A minibinder against a putative acetyltransferase from Hyphomicrobiales

We start with a 91-residue helical minibinder that lays its first and fifth helices against a putative acetyltransferase from Hyphomicrobiales. The structures and binding outcomes here are all predictions, with no experimental measurement behind them.

The target, which may be one domain of the protein, reads: MQTLEIRSAHYNELPAVARMYRHSRDRCLSFLPNRYSPKEDLWYFQNVVFESCELINVISDGQIIGMMATQDDWIEQLYLDPTHLRKGIGSELLSQAKAKSSGKLRLMCFVENSAARSFYEVHGFKEVKRTSGSENEEGAPDILYEWRA

The starting design reads: SLKKVTKKHFEMVLKEGATVEERAKTFREIIPPEDEALFKKVRKVLKEIKGMKTVEELEKKKEEIKDELPKMLAELIEVLIDRLIEKIKSQ

In silico complex, binder last:
């Protein structure tokens, strides 16, 4: 029986985290252009995400297969290795985020990301509002989701 | 010490077409107000790289800033310089 390790990221894991993040975005957000290089992705994780968020990795057999970054009551990032989507990893990460929260969680999800929208709605998140995308760098419409305990 | 860098700071520094003034304002938010010397160094570097027209000049500046600036700031400006180099090579 294979078990998953879920724990805080170590700084030396950030190259692998950034690579998994990029693979996930390429597969799951293919409607968006890549705006950054792999080096810029790594810098972003090392200096923005690691420094300002609680970053949790999901590890299977020494491989990082998921990550979640939270700050206060926000889920800032949640990415899963596309080859591991049917293992309940996302549900477990959301359960942990809910347990650590003040009883409220928020996130932004692109309108075009129908799989992620279905995932969040099944887990009790509700649409609060939609944006035109003028406030995000991609310029793509997104949805503010909220969960309340 | 340096203040936390946000996603918006990262995006503004790397934004296509951002002015020296816009980038400097972003670095002003990262650099503590009491560290005026560091801010002046960063602002000077931003002005210098805007005026550079060759890959050789930009590569040299990239190496120089590693010794002049804190690692985090030097690395961020290095990726900005890399974008400028790619723009020259694509012409």
């Amino acid at each position: 029986m294979q078990t998953l390790e879920i724990r805080s990221a170590h700084y030396n894991e950030l190259p692998a985290v950034a690579r998994m993040y990029r693979h996930s975005r390429d597969r799951c957000l293919s409607f968006l252009p890549n705006r950054y290089s792999p080096k810029e992705d790594l810098w972003y994780f090392q200096n923005v995400v690691f420094e300002s968020c609680e970053l949790i990795n999901v590890i299977s057999d020494g491989q990082i297969i998921g990550m979640m970054a939270t700050q206060d009551d926000w889920i800032e990032q949640l990415y899963l290795d596309p080859t591991h989507l049917r293992k309940g990893i996302g549900s477990e990460l959301l359960s942990q985020a809910k347990a650590k929260s003040s009883g409220k969680l928020r996130l932004m999800c692109f309108v075009e990301n129908s799989a992620a929208r279905s995932f969040y709605e099944v887990h009790g998140f509700k649409e609060v509002k939609r944006t035109s995308g003028s406030e995000n760098e991609e310029g793509a419409p997104d949805i503010l989701y909220e969960w309340r305990a | 010490s340096l203040k936390k860098v946000t996603k918006k700071h990262f995006e503004m520094v790397l934004k296509e077409g951002a002015t020296v003034e816009e980038r400097a304002k972003t670095f002003r938010e990262i650099i503590p107000p009491e560290d005026e010397a560091l801010f002046k160094k960063v602002r000077k570097v931003l002005k210098e790289i805007k005026g550079m027209k060759t890959v050789e000049e930009l590569e040299k500046k990239k190496e120089e800033i590693k010794d002049e600036l804190p690692k985090m700031l030097a690395e961020l400006i290095e990726v900005l310089i890399d974008r400028l180099i790619e723009k020259i090579k694509s012409q």

The target offers a helical surface with the aromatic rings of W43 and Y44, flanked by loops. From binder helix 1, F10 lies against target Y36, E40, W43 and Y44, with K7, E11 and L14 nearby. From helix 5, M72 and L76 meet target W43, while D82 and R83 form salt bridges to target K39 and E40, respectively. The binder's N-terminal loop adds K4 and V5.

Each variant is compared with the template, meaning the best design so far, and substitutions are always in the binder.

We begin with L76->F, in helix 5, where the leucine rests against target W43. This variant ranks far better and becomes the template. The phenylalanine keeps the W43 contact and binder V79 now reaches that ring too, although binder M72 loses touch with target N47. A broad aromatic side chain probably covers the tryptophan more fully than leucine does.

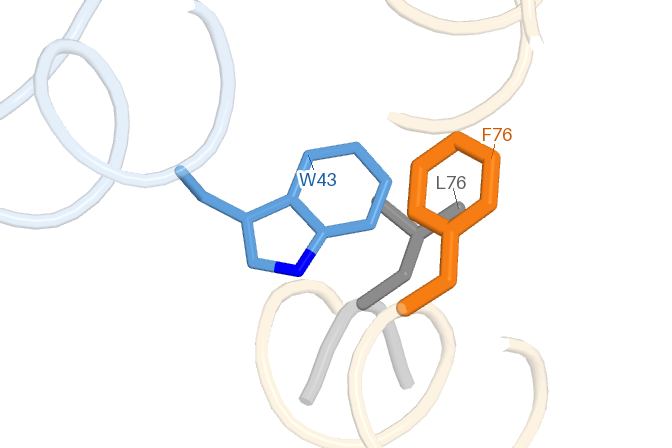
L76->F beside target W43, with the old side chain in gray, the new one in orange and target residues in blue. The close-ups each come from a single predicted structure, whose polar contacts are dashed; some don't hold up in repeat predictions, and the text doesn't count them.

Next door is E75->Y, which replaces a glutamate that only grazes target W43. The predicted effect is strongly negative. The model can no longer place the binder with confidence, so we have no new contacts to read. Being near the tryptophan is apparently not enough to make a position suitable for a ring.

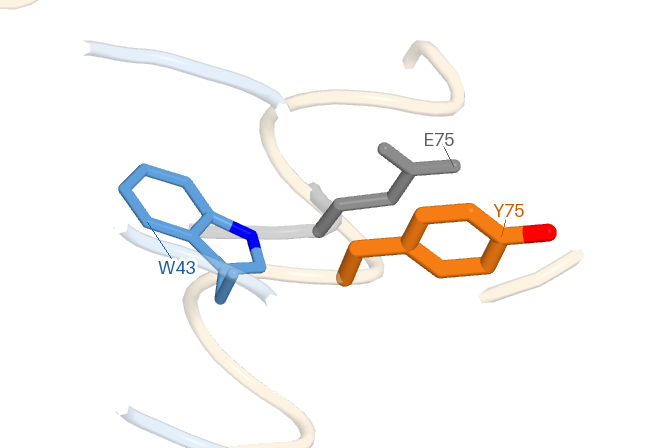
E75->Y, shown with target W43.

R23->N takes us to helix 2, where the arginine has no consistent contact with the target. The variant ranks far worse, and its binding mode is uncertain. The interface doesn't explain this. Perhaps the arginine supports the binder's own fold, which asparagine, a poor helix former, might weaken.

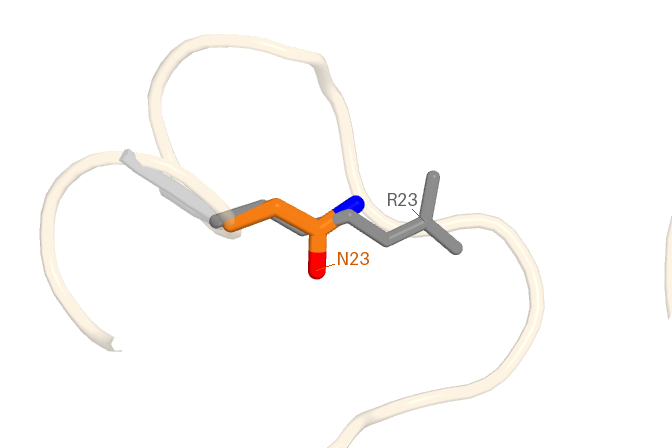
R23->N laid onto the template's pose, with no target residue near enough to draw.

In the N-terminal loop, T6->W replaces a threonine that just brushes target V48. This is predicted to be very damaging, and no reliable complex emerges. Threonine just ahead of a helix often caps it by hydrogen bonding to the backbone. Tryptophan may remove such a cap, or simply be too bulky here.

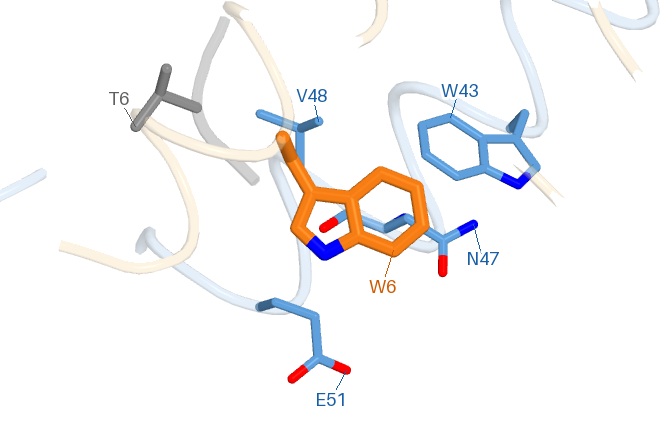
T6->W laid onto the template's pose, near target W43, N47, V48 and E51.

Back in helix 5 we have V79->Y, where the template's valine touches target E40 and W43. The substitution is predicted to be tolerated, with no real gain, so the template stays. Tyrosine keeps those contacts and extends to target K39, and binder E75 settles against W43. However, the salt bridge from binder D82 to K39 disappears, so the gains and the loss may cancel.

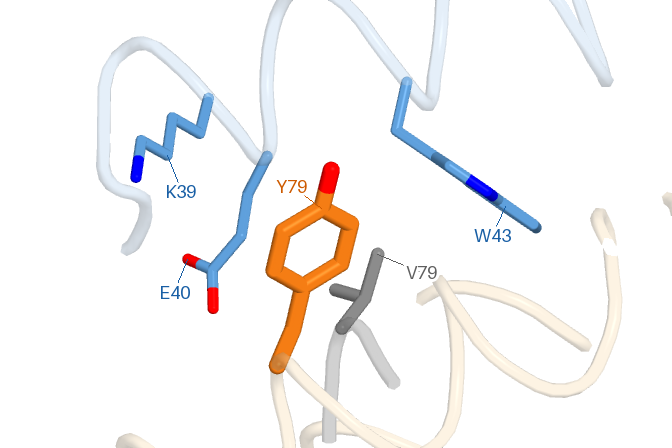
V79->Y among target K39, E40 and W43.

E11->P alters a helix 1 glutamate that lies against target E137, putting like charges close together. This variant is predicted to bind much worse, and it has no dependable pose. Proline removes the repulsion, but it also lacks the backbone NH that helices use for hydrogen bonding. It plausibly distorts the helix right beside binder F10.

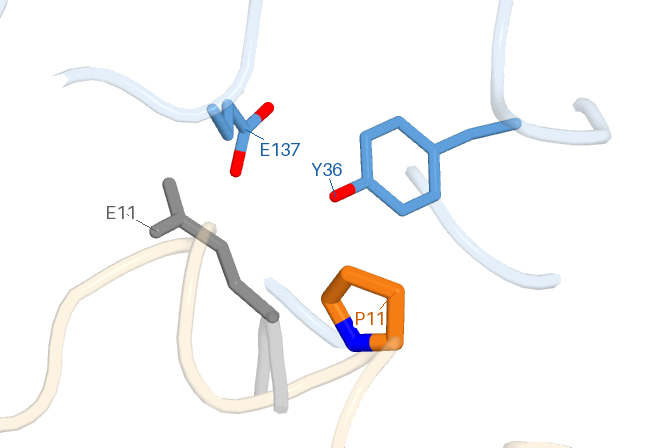
E11->P, shown with target Y36 and E137.

With T6->L we return to the loop threonine and its faint contact with target V48. The variant ranks far worse, and its placement on the target is unresolved. Since leucine fares as poorly as tryptophan, the bulk of a ring cannot be the whole story. The small size or the hydroxyl of threonine seems to matter, perhaps for capping helix 1.

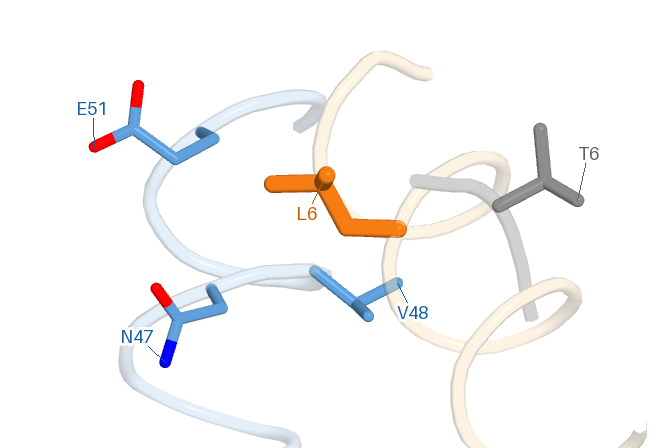
T6->L laid onto the template's pose, near target N47, V48 and E51.

Now consider E75->M, at the glutamate on the fringe of target W43. Here the predicted effect is negative, though milder than with tyrosine. Methionine also only skims the ring, so the binder gives up a charge and gains no packing. Both results suggest an exposed position that suits a polar side chain.

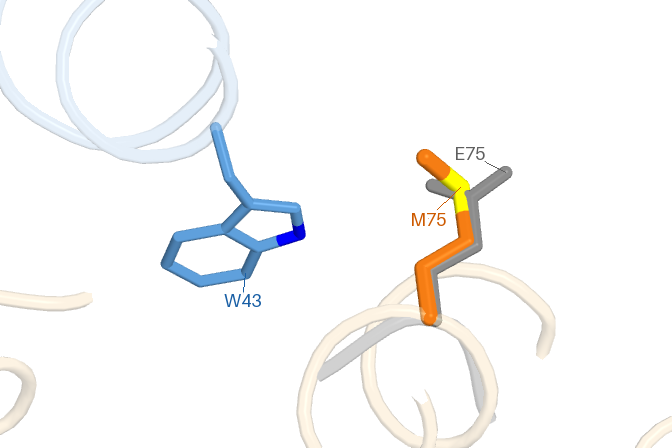
E75->M, shown with target W43.

F76->K replaces the phenylalanine we have carried against target W43 since the first variant. It is predicted to be severely damaging, leaving no trustworthy arrangement of the complex. Lysine can interact favorably with aromatic rings, but here it probably brings a charge into a spot that needs nonpolar cover. The order at this position is phenylalanine, then leucine, then lysine.

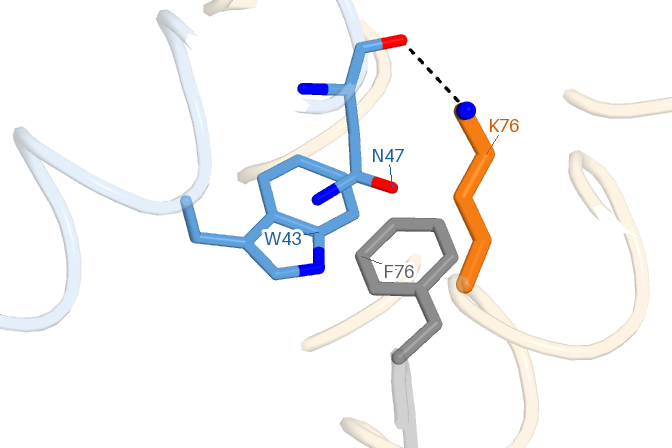
F76->K near target W43 and N47.

Near the start of helix 1, K7->S shortens a lysine that lies along target Y44. The ranking is essentially unchanged, and the template keeps its lysine. Serine forms a hydrogen bond to Y44, which may make up for the lost packing. Neither length nor positive charge appears essential here.

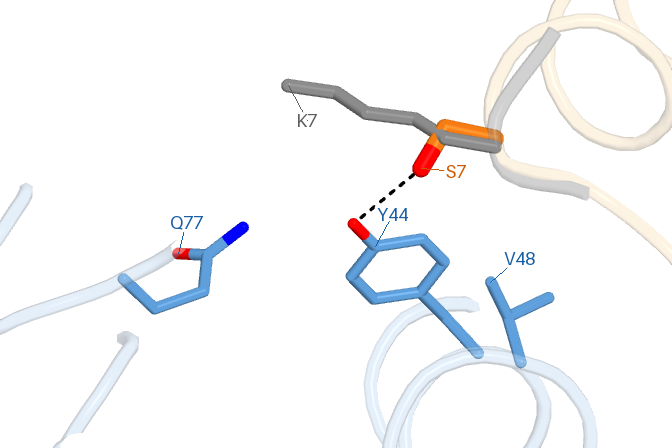
K7->S, shown with target Y44, V48 and Q77.

Further along that helix, L14->K replaces a leucine in contact with target Y36 and E40. The variant ranks far worse, and the model cannot settle on how it docks. Although lysine could in principle pair with E40, the likelier reading is that this site needs a hydrophobic side chain against the tyrosine. Target E40 also already has a partner in binder R83.

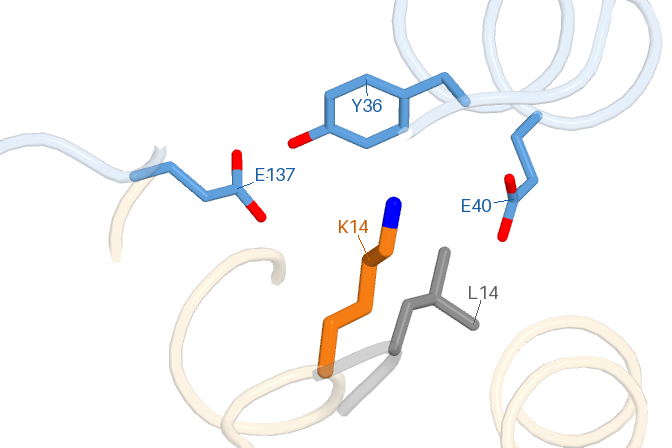
L14->K near target Y36, E40 and E137.

F10->L changes the helix 1 residue that spans target Y36, E40, W43 and Y44. Predicted binding is much worse. Leucine keeps Y36 and W43 but loses E40 and Y44, and the changes spread. Binder K4 and K8 lose their hydrogen bonds to the backbone of target E51 and E135, respectively, and binder V5 leaves target V48.

Binder K7 picks up target Y36 and a salt bridge to E137, while binder K62 comes close to the similarly charged target K39. Such a broad rearrangement suggests that the phenylalanine ring sets how the whole binder is seated.

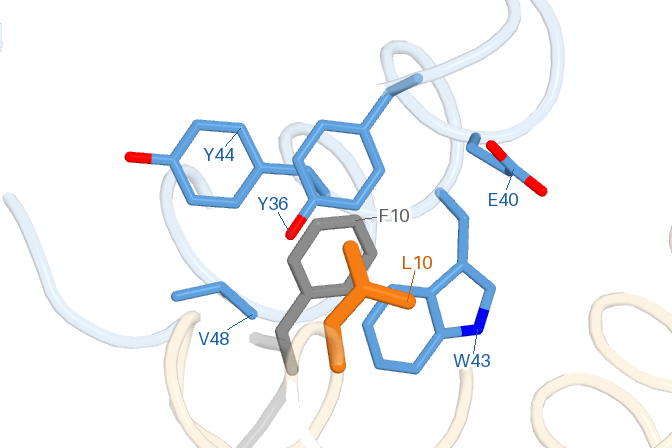
F10->L among target Y36, E40, W43, Y44 and V48.

K7->I brings us back to the lysine beside target Y44. The predicted effect is strongly negative. Isoleucine still touches Y44, and binder K4 even adds a contact with target S52, so the contacts don't account for the drop. Given the serine result, the position may need a polar group.

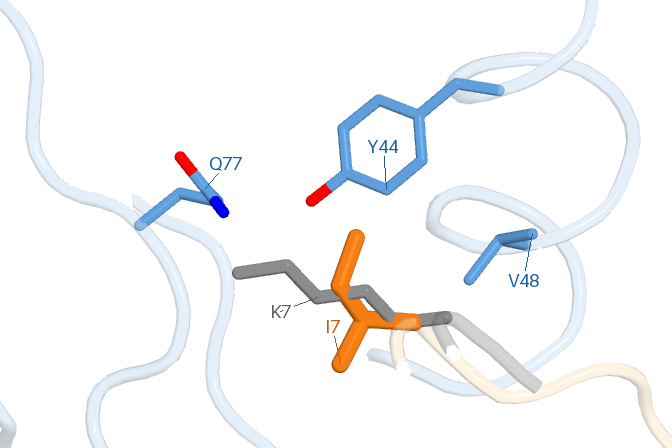
K7->I, shown with target Y44, V48 and Q77.

In the N-terminal loop, K4->R replaces a lysine that hydrogen bonds to the backbone of target E51. This is predicted to be tolerated, ranking level with the template, and is not carried forward. Arginine preserves the hydrogen bond and also leans against target E51 and S52. That extra contact at the edge of the site seems to be worth little.

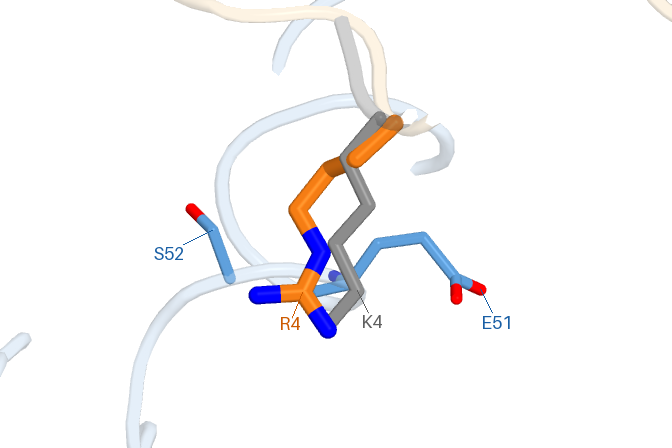
K4->R beside target E51 and S52.

K7->L is another substitution for the lysine on target Y44. It ranks far worse than the template. Leucine maintains the tyrosine contact, but the hydrogen bond from binder K8 to the backbone of target E135 goes. That loss is not seen with isoleucine, so the more general inference is about polarity: lysine and serine suit this position, and branched hydrocarbon side chains do not.

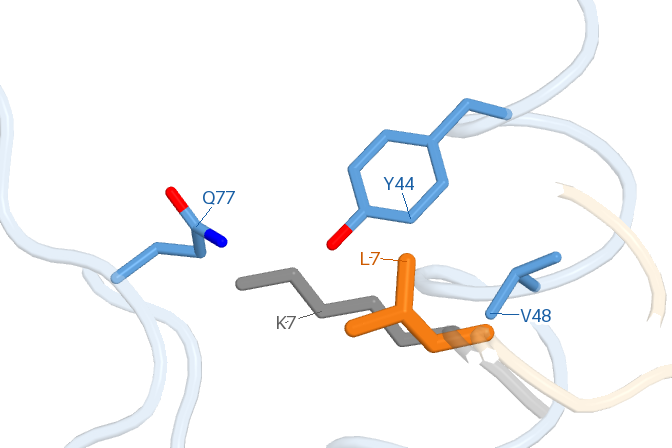
K7->L, shown with target Y44, V48 and Q77.

V79->L revisits the helix 5 valine next to target E40 and W43. This variant is predicted to bind better, and it takes over as the template, now carrying both F76 and L79. Leucine holds the existing contacts and reaches target K39, which also gains a salt bridge from binder E78. Tyrosine reached K39 too, but at the cost of the bridge from binder D82. Leucine seems large enough to fill the space without disturbing that pairing, and it generally favors helices more than valine does.

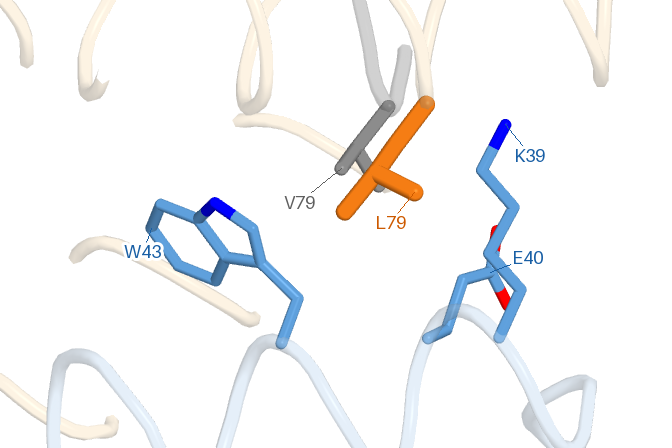
V79->L among target K39, E40 and W43.

E78->W replaces the glutamate that has just paired with target K39. The predicted effect is neutral, and the template is unchanged. Tryptophan finds no lasting contact with the target, the salt bridge is gone, and binder K62 moves near the positive charge of K39. The E78 bridge therefore looks dispensable, which suggests that the benefit of L79 comes mostly from the leucine itself.

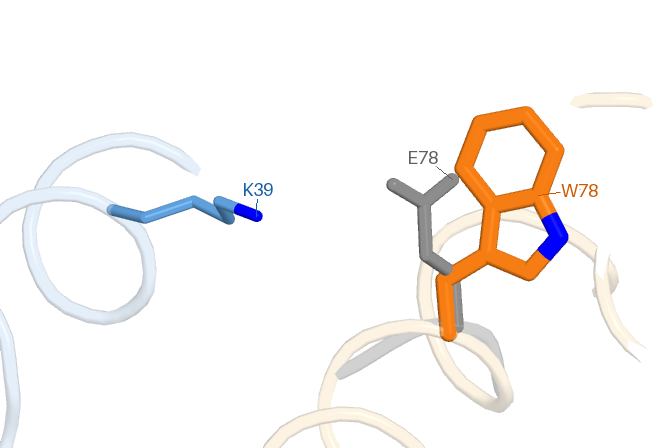
E78->W, shown with target K39.

V5->H changes the loop valine that nestles against target W43 and V48. The variant ranks worse. Histidine keeps the contact with W43 but gives up V48, probably because a flat, polar ring fits this hydrophobic corner less well than a compact valine.

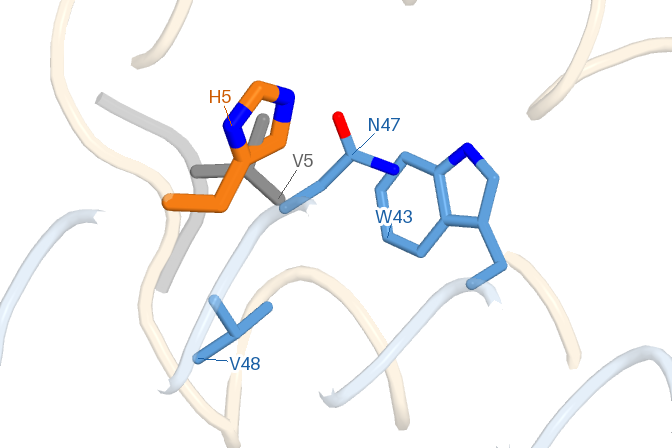
V5->H near target W43, N47 and V48.

The best design overall is thus the starting sequence with L76->F + V79->L. It ranks far better than the start, and its interface is predicted with confidence.

Its sequence is: SLKKVTKKHFEMVLKEGATVEERAKTFREIIPPEDEALFKKVRKVLKEIKGMKTVEELEKKKEEIKDELPKMLAEFIELLIDRLIEKIKSQ

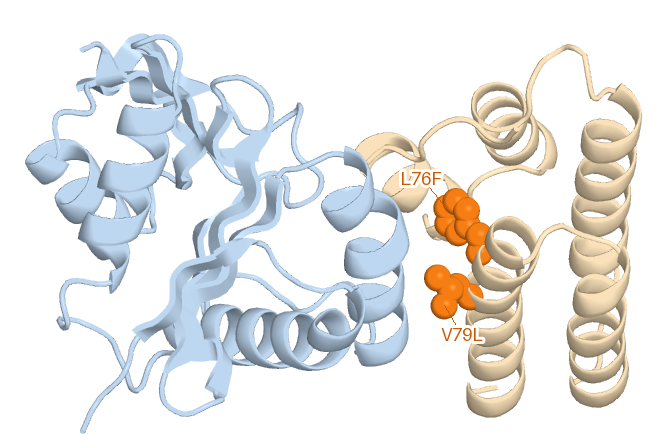
The whole final complex, with the target in pale blue, the binder in pale orange and the side chains from L76->F + V79->L as orange spheres.

So what does this target want from a binder? The predictions favor close nonpolar packing around target W43 and its neighbors. On the binder, that means phenylalanine at 10, spanning target Y36, E40, W43 and Y44, and phenylalanine at 76, against W43. It also means leucine at 79, leucine at 14 against target Y36, and a compact valine at 5 against target W43 and V48.

Around that core, they favor a polar rim, with lysine or serine at binder position 7, threonine at 6, glutamate at 75, and lysine or arginine at 4. Binder D82 and R83 complement target K39 and E40 in the best design, though neither is tested by substitution, and the salt bridge from binder E78 appears optional.

The things to avoid, by these predictions, are lysine at binder positions 14 and 76, a smaller side chain at 10, histidine at 5, proline at 11, and hydrophobic replacements at 6, 7 and 75. They also favor keeping binder R23, even though it makes no steady contact with the target.